# A nanobody against a Mycoplasmopsis cynos sugar transporter

A lysine on a helix, charged at its tip and hydrocarbon along its stem, stands beside a largely hydrophobic strand in PTS sugar transporter subunit IIABC from Mycoplasmopsis cynos. This is the site the nanobody addresses.

Target sequence: MNKMKKKIEHKKNTIYQVDDLPFKISTLNSYLGVENYRVIDSKPSRLNIEIKDIAKVDLEKIKKLKGVSGIFVKSSTISIILGVYTNSVYQALNNNKRG

Starting nanobody: QVQLVESGGGLVQAGGSLRLSCAVSGRTSSITSVGWFRQAPGKEREFVAGILLSAGLTYVADSAKGRFTISRDNAKNSVYLQMDSLKPEDTALYYCAAAKEFFLDGFHREENYDYWGQGTQVTVSS

Co-folded model of the target and the binder:
């Protein structure tokens, strides 16, 4: 009860986030593909990523990463549902790959 | 507006093969994935196979693994279900369905599909 995480709320309250990464960022990089993606943005619980060639992305392995509860694909964008880990993964991934 | 038209159904002996086709027309660029579902008399509609169109990534229900193959021809906006080693329990009305969004853990759920064909009958005789 004492480790309770606040639900993420749109634009009214501070969204609870954990500072620690749930996995090595190099692992996610490899699953997304070398030179294959660009981080778009971070929403309250999801990370949006533009993909050059989605056939190079290992969606199944990404889904199995700690903290990932879902993946959506629409057009050339994937959304990874990361909950409380969204910001830490966004910052780590963006710092490594943002061109 | 997206329209789906199934074809290729029919009567076949057990052990035989059929190839179903799903022609997708209209605003096809809005479609991310296509799935095949089937409904036998008196049963609920169930997932058979699905494909993520941009990647060619495929998913097949356990009851069909090793026997059914889903494929695509993006130039013709068509998706195919090759059904081999058919069994009487494969007898059903087969539907193709298209989704605007693909959910990795939700591709087997019919409520995640936005457009549906009218179905094509497959009957497998013993």
């Amino acid at each position: 009860m004492n480790k309770m995480k606040k639900k993420i709320e749109h634009k009214k309250n501070t969204i609870y986030q954990v500072d620690d990464l749930p996995f090595k960022i190099s692992t996610l990089n490899s699953y997304l593909g070398v030179e294959n993606y660009r981080v778009i943005d971070s929403k309250p619980s999801r990370l949006n990523i533009e993909i050059k060639d989605i056939a190079k992305v290992d969606l199944e392995k990404i889904k199995k990463l700690k903290g990932v509860s879902g993946i959506f694909v629409k057009s050339s964008t994937i959304s990874i549902i990361l909950g409380v880990y969204t910001n830490s993964v966004y910052q780590a991934l963006n710092n490594n790959k943002r061109g | 507006q997206v329209q789906l038209v199934e074809s290729g159904g029919g009567l076949v002996q057990a052990g035989g093969s059929l190839r179903l086709s799903c022609a997708v027309s209209g605003r096809t660029s809005s479609i991310t994935s296509v799935g095949w579902f089937r409904q036998a008399p008196g049963k609920e509609r169930e997932f058979v196979a699905g494909i993520l169109l941009s990647a060619g990534l495929t998913y097949v229900a356990d009851s069909a693994k090793g026997r059914f193959t889903i494929s695509r021809d993006n130039a013709k906006n068509s998706v195919y279900l090759q059904m081999d080693s058919l069994k009487p329990e494969d007898t059903a009305l087969y539907y193709c369905a298209a989704a605007k969004e693909f959910f990795l853990d939700g591709f087997h759920r019919e409520e995640n599909y936005d457009y549906w064909g009218q179905g094509t009958q497959v009957t497998v005789s013993s």

The binder's CDR3 loop lies along that strand, with F102 and L104 making backbone hydrogen bonds to target V73 and I71, respectively. Binder D105 forms a salt bridge with the lysine, K63. Every structure and every effect on binding described here comes from computation, not experiment.

Residues are numbered sequentially along each chain, not by an antibody scheme. Each design is made from the current lead, the best design so far, and compared with it.

## The hydrophobic strand and its flanks

What does T32H do in CDR1, where the binder's threonine rests against target V73? Predicted binding is weaker. The model cannot place this design reliably, so the histidine's contacts are unknown.

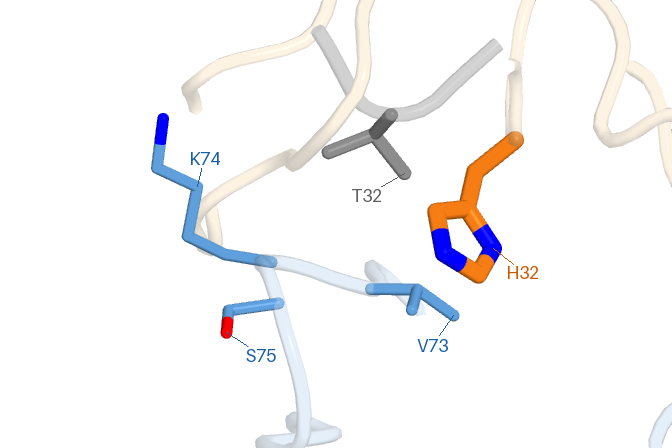
T32H near V73, K74 and S75, with the old side chain gray, the new one orange and target residues blue. Dashes in these pictures mark polar contacts in a single prediction; the text goes by what most predictions agree on, which may be fewer bonds.

How does L104I fare, given that the leucine touches target L59, E60, K63 and I71? The modelled interface deteriorates, and no dependable pose emerges. Isoleucine is just as hydrophobic but branches closer to the backbone, which may fit poorly between helix and strand.

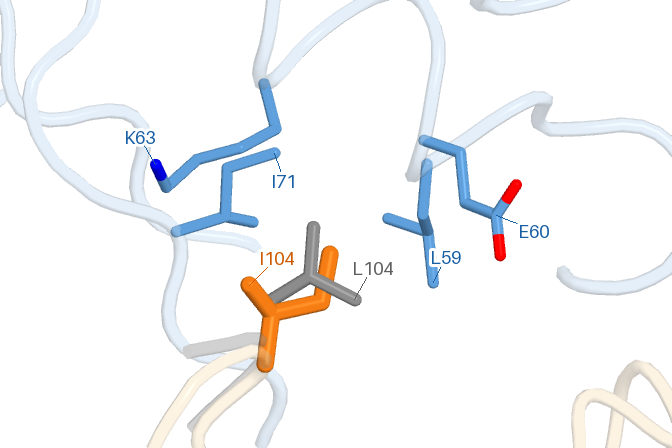
L104I with target L59, E60, K63 and I71.

What follows from A55L, which enlarges a CDR2 alanine lying against target I54? This design is less likely to bind, by the model. Its placement is uncertain, leaving no contacts to explain the loss.

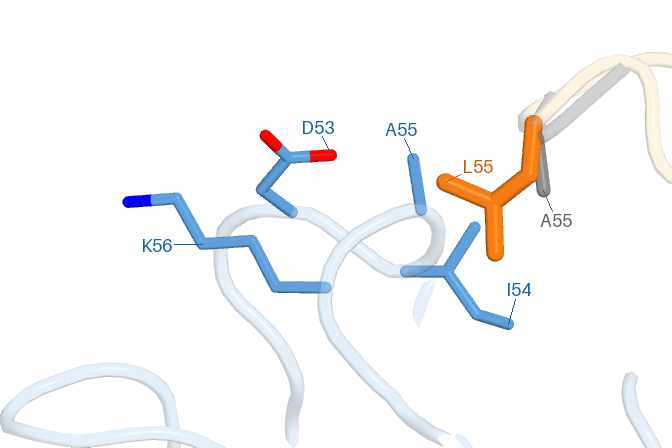
Binder A55L, laid onto the earlier pose, near target D53, I54 and K56.

Does T32V change anything by replacing the hydroxyl of the threonine beside target V73 with a methyl group? Predicted binding weakens, and the starting design remains the current lead. No trustworthy pose is available, but the similar shapes of these residues suggest that the hydroxyl is useful.

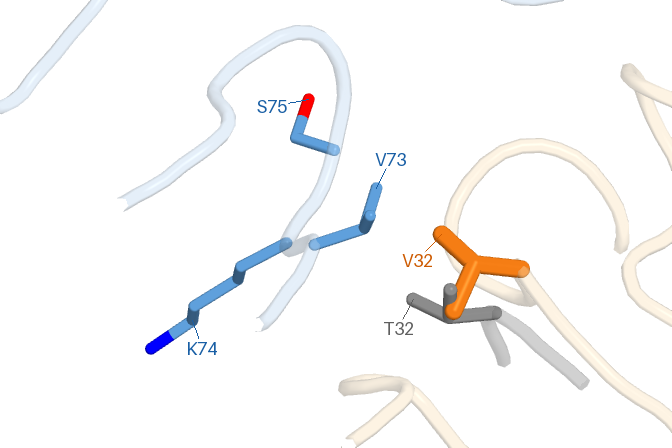
T32V beside target V73, K74 and S75.

What happens with A55W, which puts a large aromatic side chain where alanine touches target I54? The modelled interface improves, and the mutation is carried forward. The tryptophan contacts target I54, V57, L59, V73 and I78 and hydrogen-bonds to the backbone of S75. Its broad ring probably covers this hydrophobic patch in a way leucine cannot, and it also offers a hydrogen-bond donor.

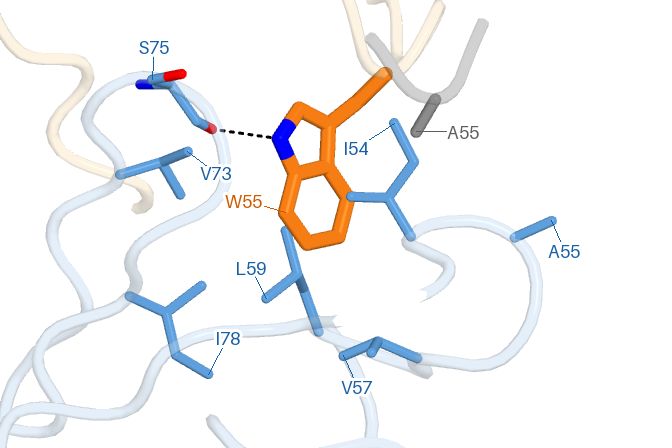
Binder A55W among target I54, V57, L59, V73, S75 and I78.

With W55 in the binder, how does T32H fare in place of the threonine against target V73? Predicted binding is weaker than for the current lead. The pose is again unresolved, so the cause is unclear.

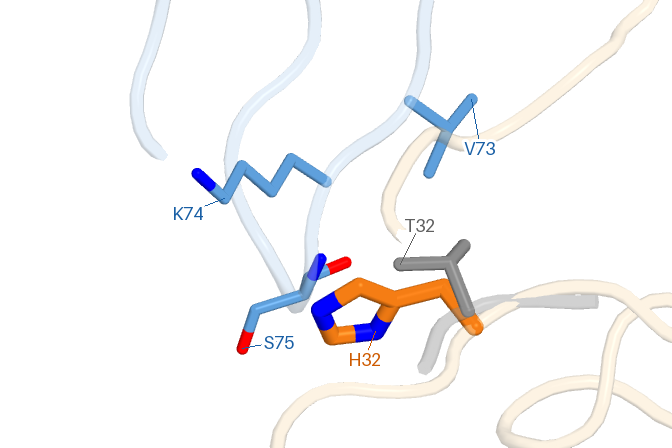
T32H, overlaid on the earlier pose, with target V73, K74 and S75.

What is the joint effect of L52I/S54W/Y59G/F102W? Binder L52 and F102 both lean on target V73, while S54 grazes target I54 and Y59 grazes target E60. The modelled interface deteriorates sharply, with no reliable placement. The added tryptophans may crowd the strand, but no single mutation can be blamed.

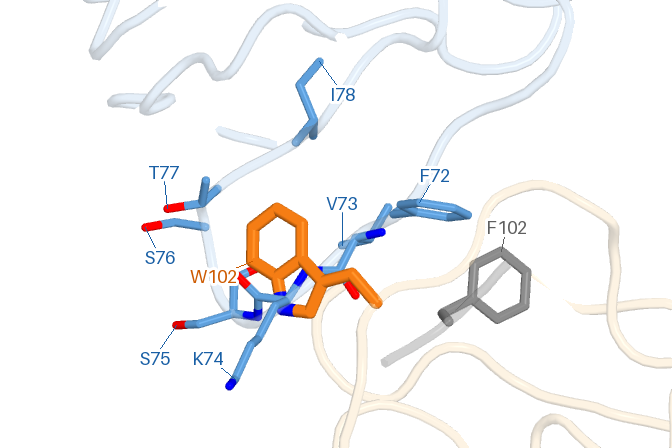
F102W, superimposed on the earlier pose, along target F72 through I78.

## CDR3 and the lysine beside it

Can H108Y matter, when this CDR3 histidine has no steady contact with the target? Predicted binding is stronger, and this design becomes the current lead. The tyrosine makes no lasting contact either, so contacts do not explain the gain. An effect on the loop's shape is possible.

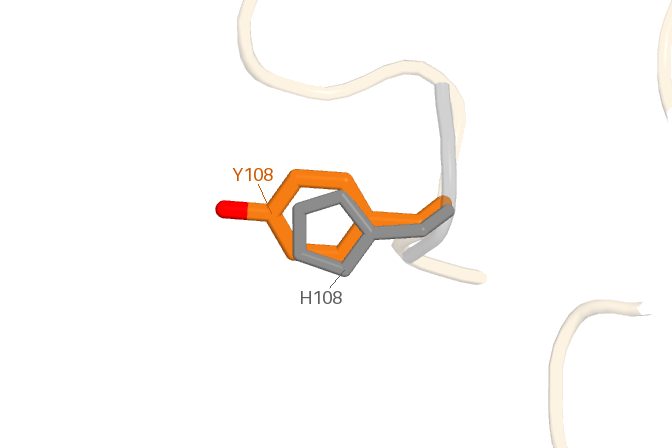
H108Y, with no target residue close enough to draw.

What comes of D105F, which trades the aspartate's salt bridge and packing with target K63 for an aromatic ring? The design is far less likely to bind, by the model, and is set aside. It has no convincing pose. In this version of the loop, the ring may be unable to settle anywhere that repays the lost charge pair.

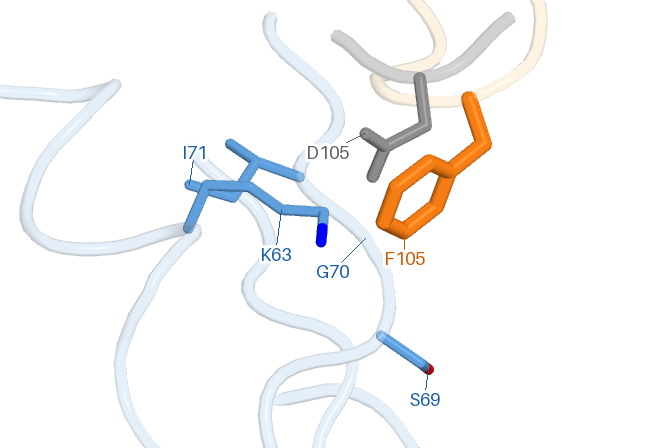
D105F, laid onto the earlier pose, near target K63, S69, G70 and I71.

How does the interface respond to F103S, which shrinks a binder side chain resting on target F72? The modelled interface improves, and S103 is kept. Serine still touches F72, while binder E101 gains contact with F72 and a salt bridge to target R46. Removing the bulky ring plausibly lets CDR3 seat differently and brings the glutamate within reach.

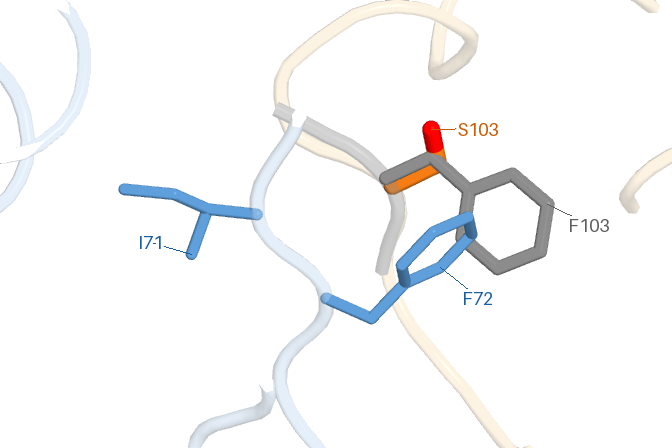
F103S beside target I71 and F72.

With serine at binder position 103, what does D105F do in place of the aspartate paired with target K63? This time predicted binding is stronger, and the mutation joins the current lead. The ring lies against target K63, V68, S69, G70 and I71, although binder T32 loses a hydrogen bond to the backbone of target S75. Only F103S separates this design from the earlier D105F design, so the smaller residue probably gives the loop freedom to place the ring.

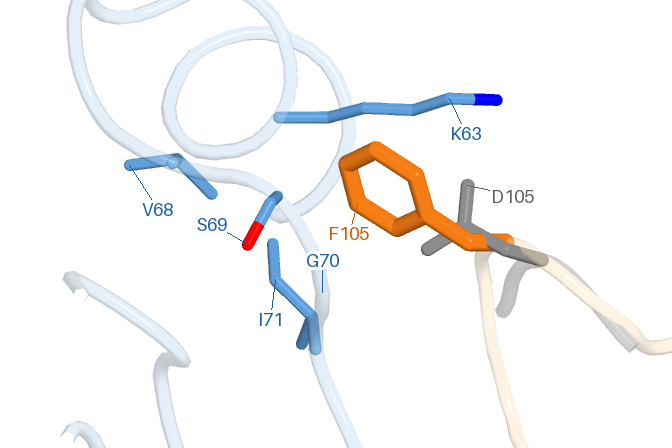
D105F with target K63, V68, S69, G70 and I71.

Does R109K make a difference, swapping one positive residue for another at a position with no stable target contact? Predicted binding is about the same, and the current lead stands. Lysine also finds no regular partner, which fits the neutral result.

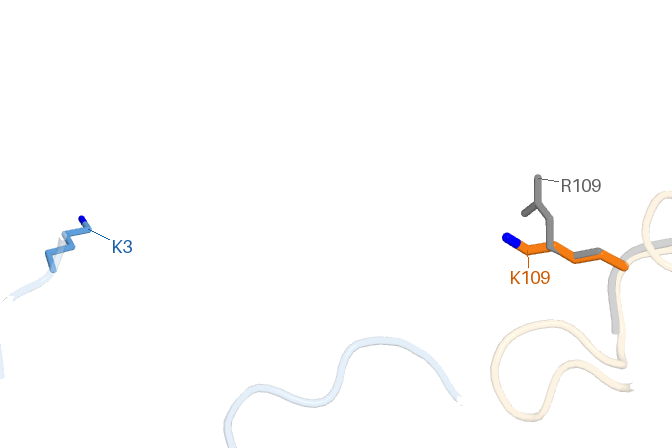
R109K with target K3.

What about F105V, a smaller hydrophobic residue in place of the ring that spans target K63 and V68 through I71? The modelled interface deteriorates. Valine reaches only K63 and G70, suggesting that it is too short to cover this surface.

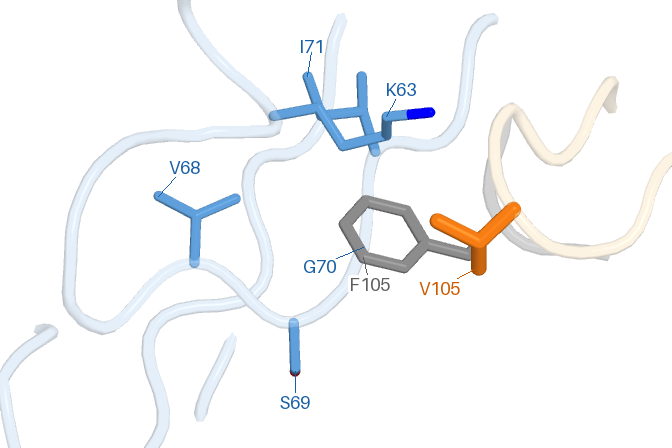
F105V near target K63 and V68 through I71.

## The S75 loop and the length of the strand

How does T32H/S33A/F107Y/R109K fare? Of these binder residues, only T32 steadily touches the target, at V73. The design is more likely to bind, by the model, and all four mutations are carried forward.

H32 now rests on target K74 and S75 and hydrogen-bonds to the S75 backbone, while the other mutated residues still lack steady contacts. Binder S54 gains packing and a hydrogen bond at S75, and E101 gains contact with target K74. This network may account for the improvement, but histidine cannot take sole credit: T32H alone weakens predicted binding in both earlier settings.

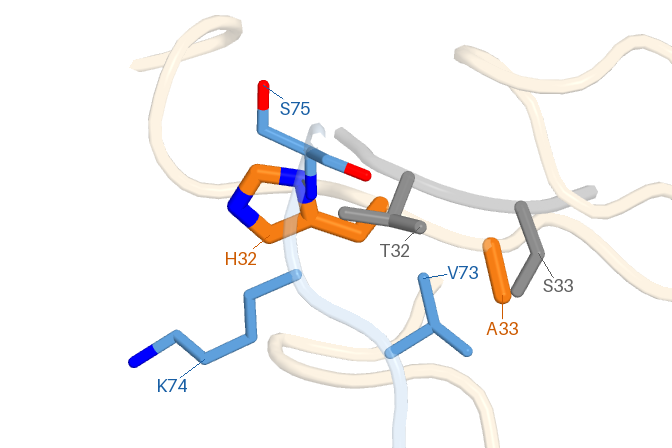
T32H and S33A near target V73, K74 and S75.

What results from H32E/Y59N/F102D/F105L? In the current lead, H32 meets target K74 and S75, Y59 brushes target E60, F102 pairs with target V73, and F105 covers target K63 and V68 through I71. Predicted binding is far weaker.

The nanobody adopts a different pose. E32 forms a salt bridge with target R46, N59 meets target I71 and F72, D102 only skims target T14 and I15, and L105 contacts target S69 and G83. Losing the pairing with V73 is a plausible cause, though the mutations' effects cannot be separated.

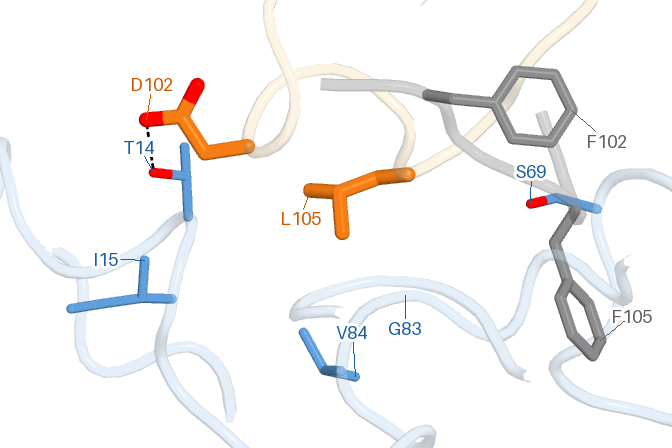
F105L and F102D, with the old binder laid onto the new pose, near target T14, I15, S69 and G83.

What does F102V do alone, where phenylalanine both packs against and hydrogen-bonds to target V73? The modelled interface deteriorates greatly, even though valine keeps both interactions. Elsewhere, binder L52 leaves target V73, S54 loses its hydrogen bond to target S75, and L104 no longer packs against target K63. New hydrogen bonds link binder W55, Y59 and L104 to target K74, E60 and K63, respectively. The ring may support the surrounding loops, since the contacts at position 102 do not explain so large a loss.

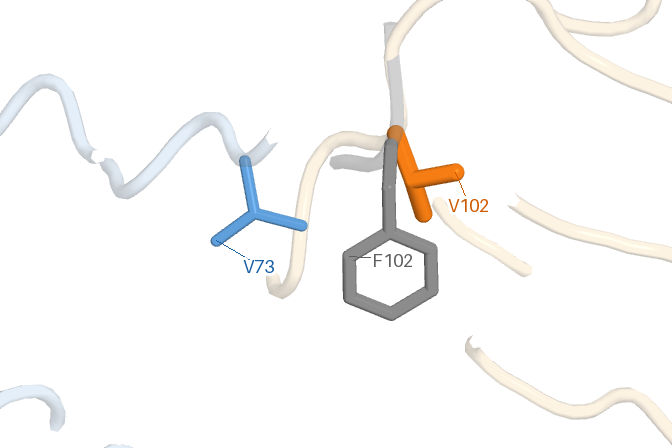
F102V beside target V73.

What if F105D restores aspartate in place of the ring lying across target K63 and V68 through I71? The design is less likely to bind, by the model. The salt bridge with K63 returns, along with a hydrogen bond to the I71 backbone, but in this loop broad packing appears to be worth more.

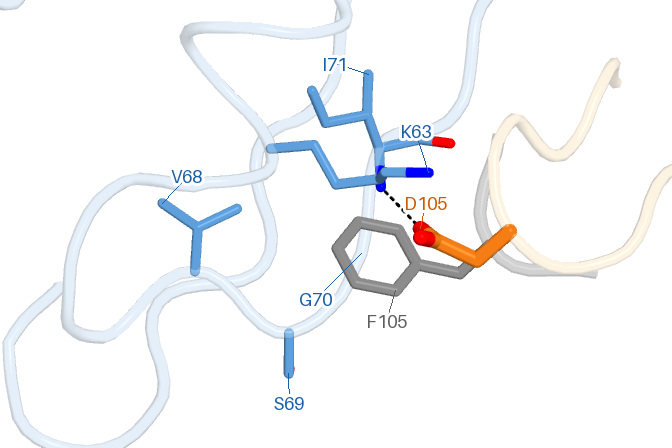
F105D with target K63 and V68 through I71.

And how does F105L compare, with a large aliphatic side chain replacing the ring on that same surface? Predicted binding weakens, so F105 stays. Like valine, leucine touches only target K63 and G70, which suggests that the ring's flat shape and reach matter beyond hydrophobicity.

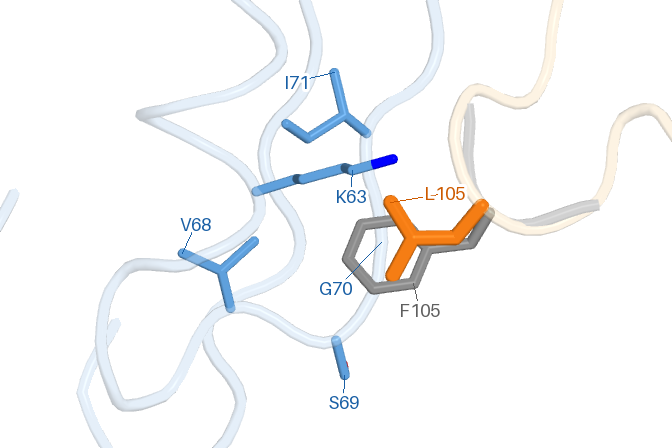
F105L against target K63 and V68 through I71.

## The whole interface

The best design overall carries T32H/S33A/A55W/F103S/D105F/F107Y/H108Y/R109K. Its predicted binding is far stronger than that of the starting nanobody, and its interface is modelled with confidence.

Final nanobody: QVQLVESGGGLVQAGGSLRLSCAVSGRTSSIHAVGWFRQAPGKEREFVAGILLSWGLTYVADSAKGRFTISRDNAKNSVYLQMDSLKPEDTALYYCAAAKEFSLFGYYKEENYDYWGQGTQVTVSS

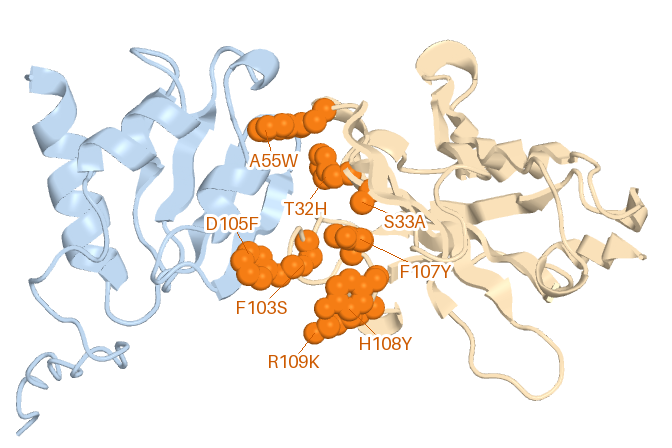
The final complex, with the target pale blue, the binder pale orange and side chains that differ from the start as orange spheres.

The predictions favor a binder whose CDR3 pairs backbone to backbone with target V73 and I71, through phenylalanine at 102 and leucine at 104. They favor tryptophan at binder position 55 for the hydrophobic patch around target I54. A small serine at 103 appears to let E101 reach target R46, and with that serine present, phenylalanine at 105 is preferred beside target K63. Polar binder residues H32 and S54 supply hydrogen bonds to the target S75 backbone, though histidine is favored only in the company of other mutations. Tyrosine at 108 helps without a clear contact.

The predictions argue against valine at binder positions 32 or 102, isoleucine at 104, leucine at 55, and phenylalanine at both 103 and 105. Once position 103 is serine, they also disfavor giving up the ring at 105, whether for an aliphatic side chain or for the original salt bridge.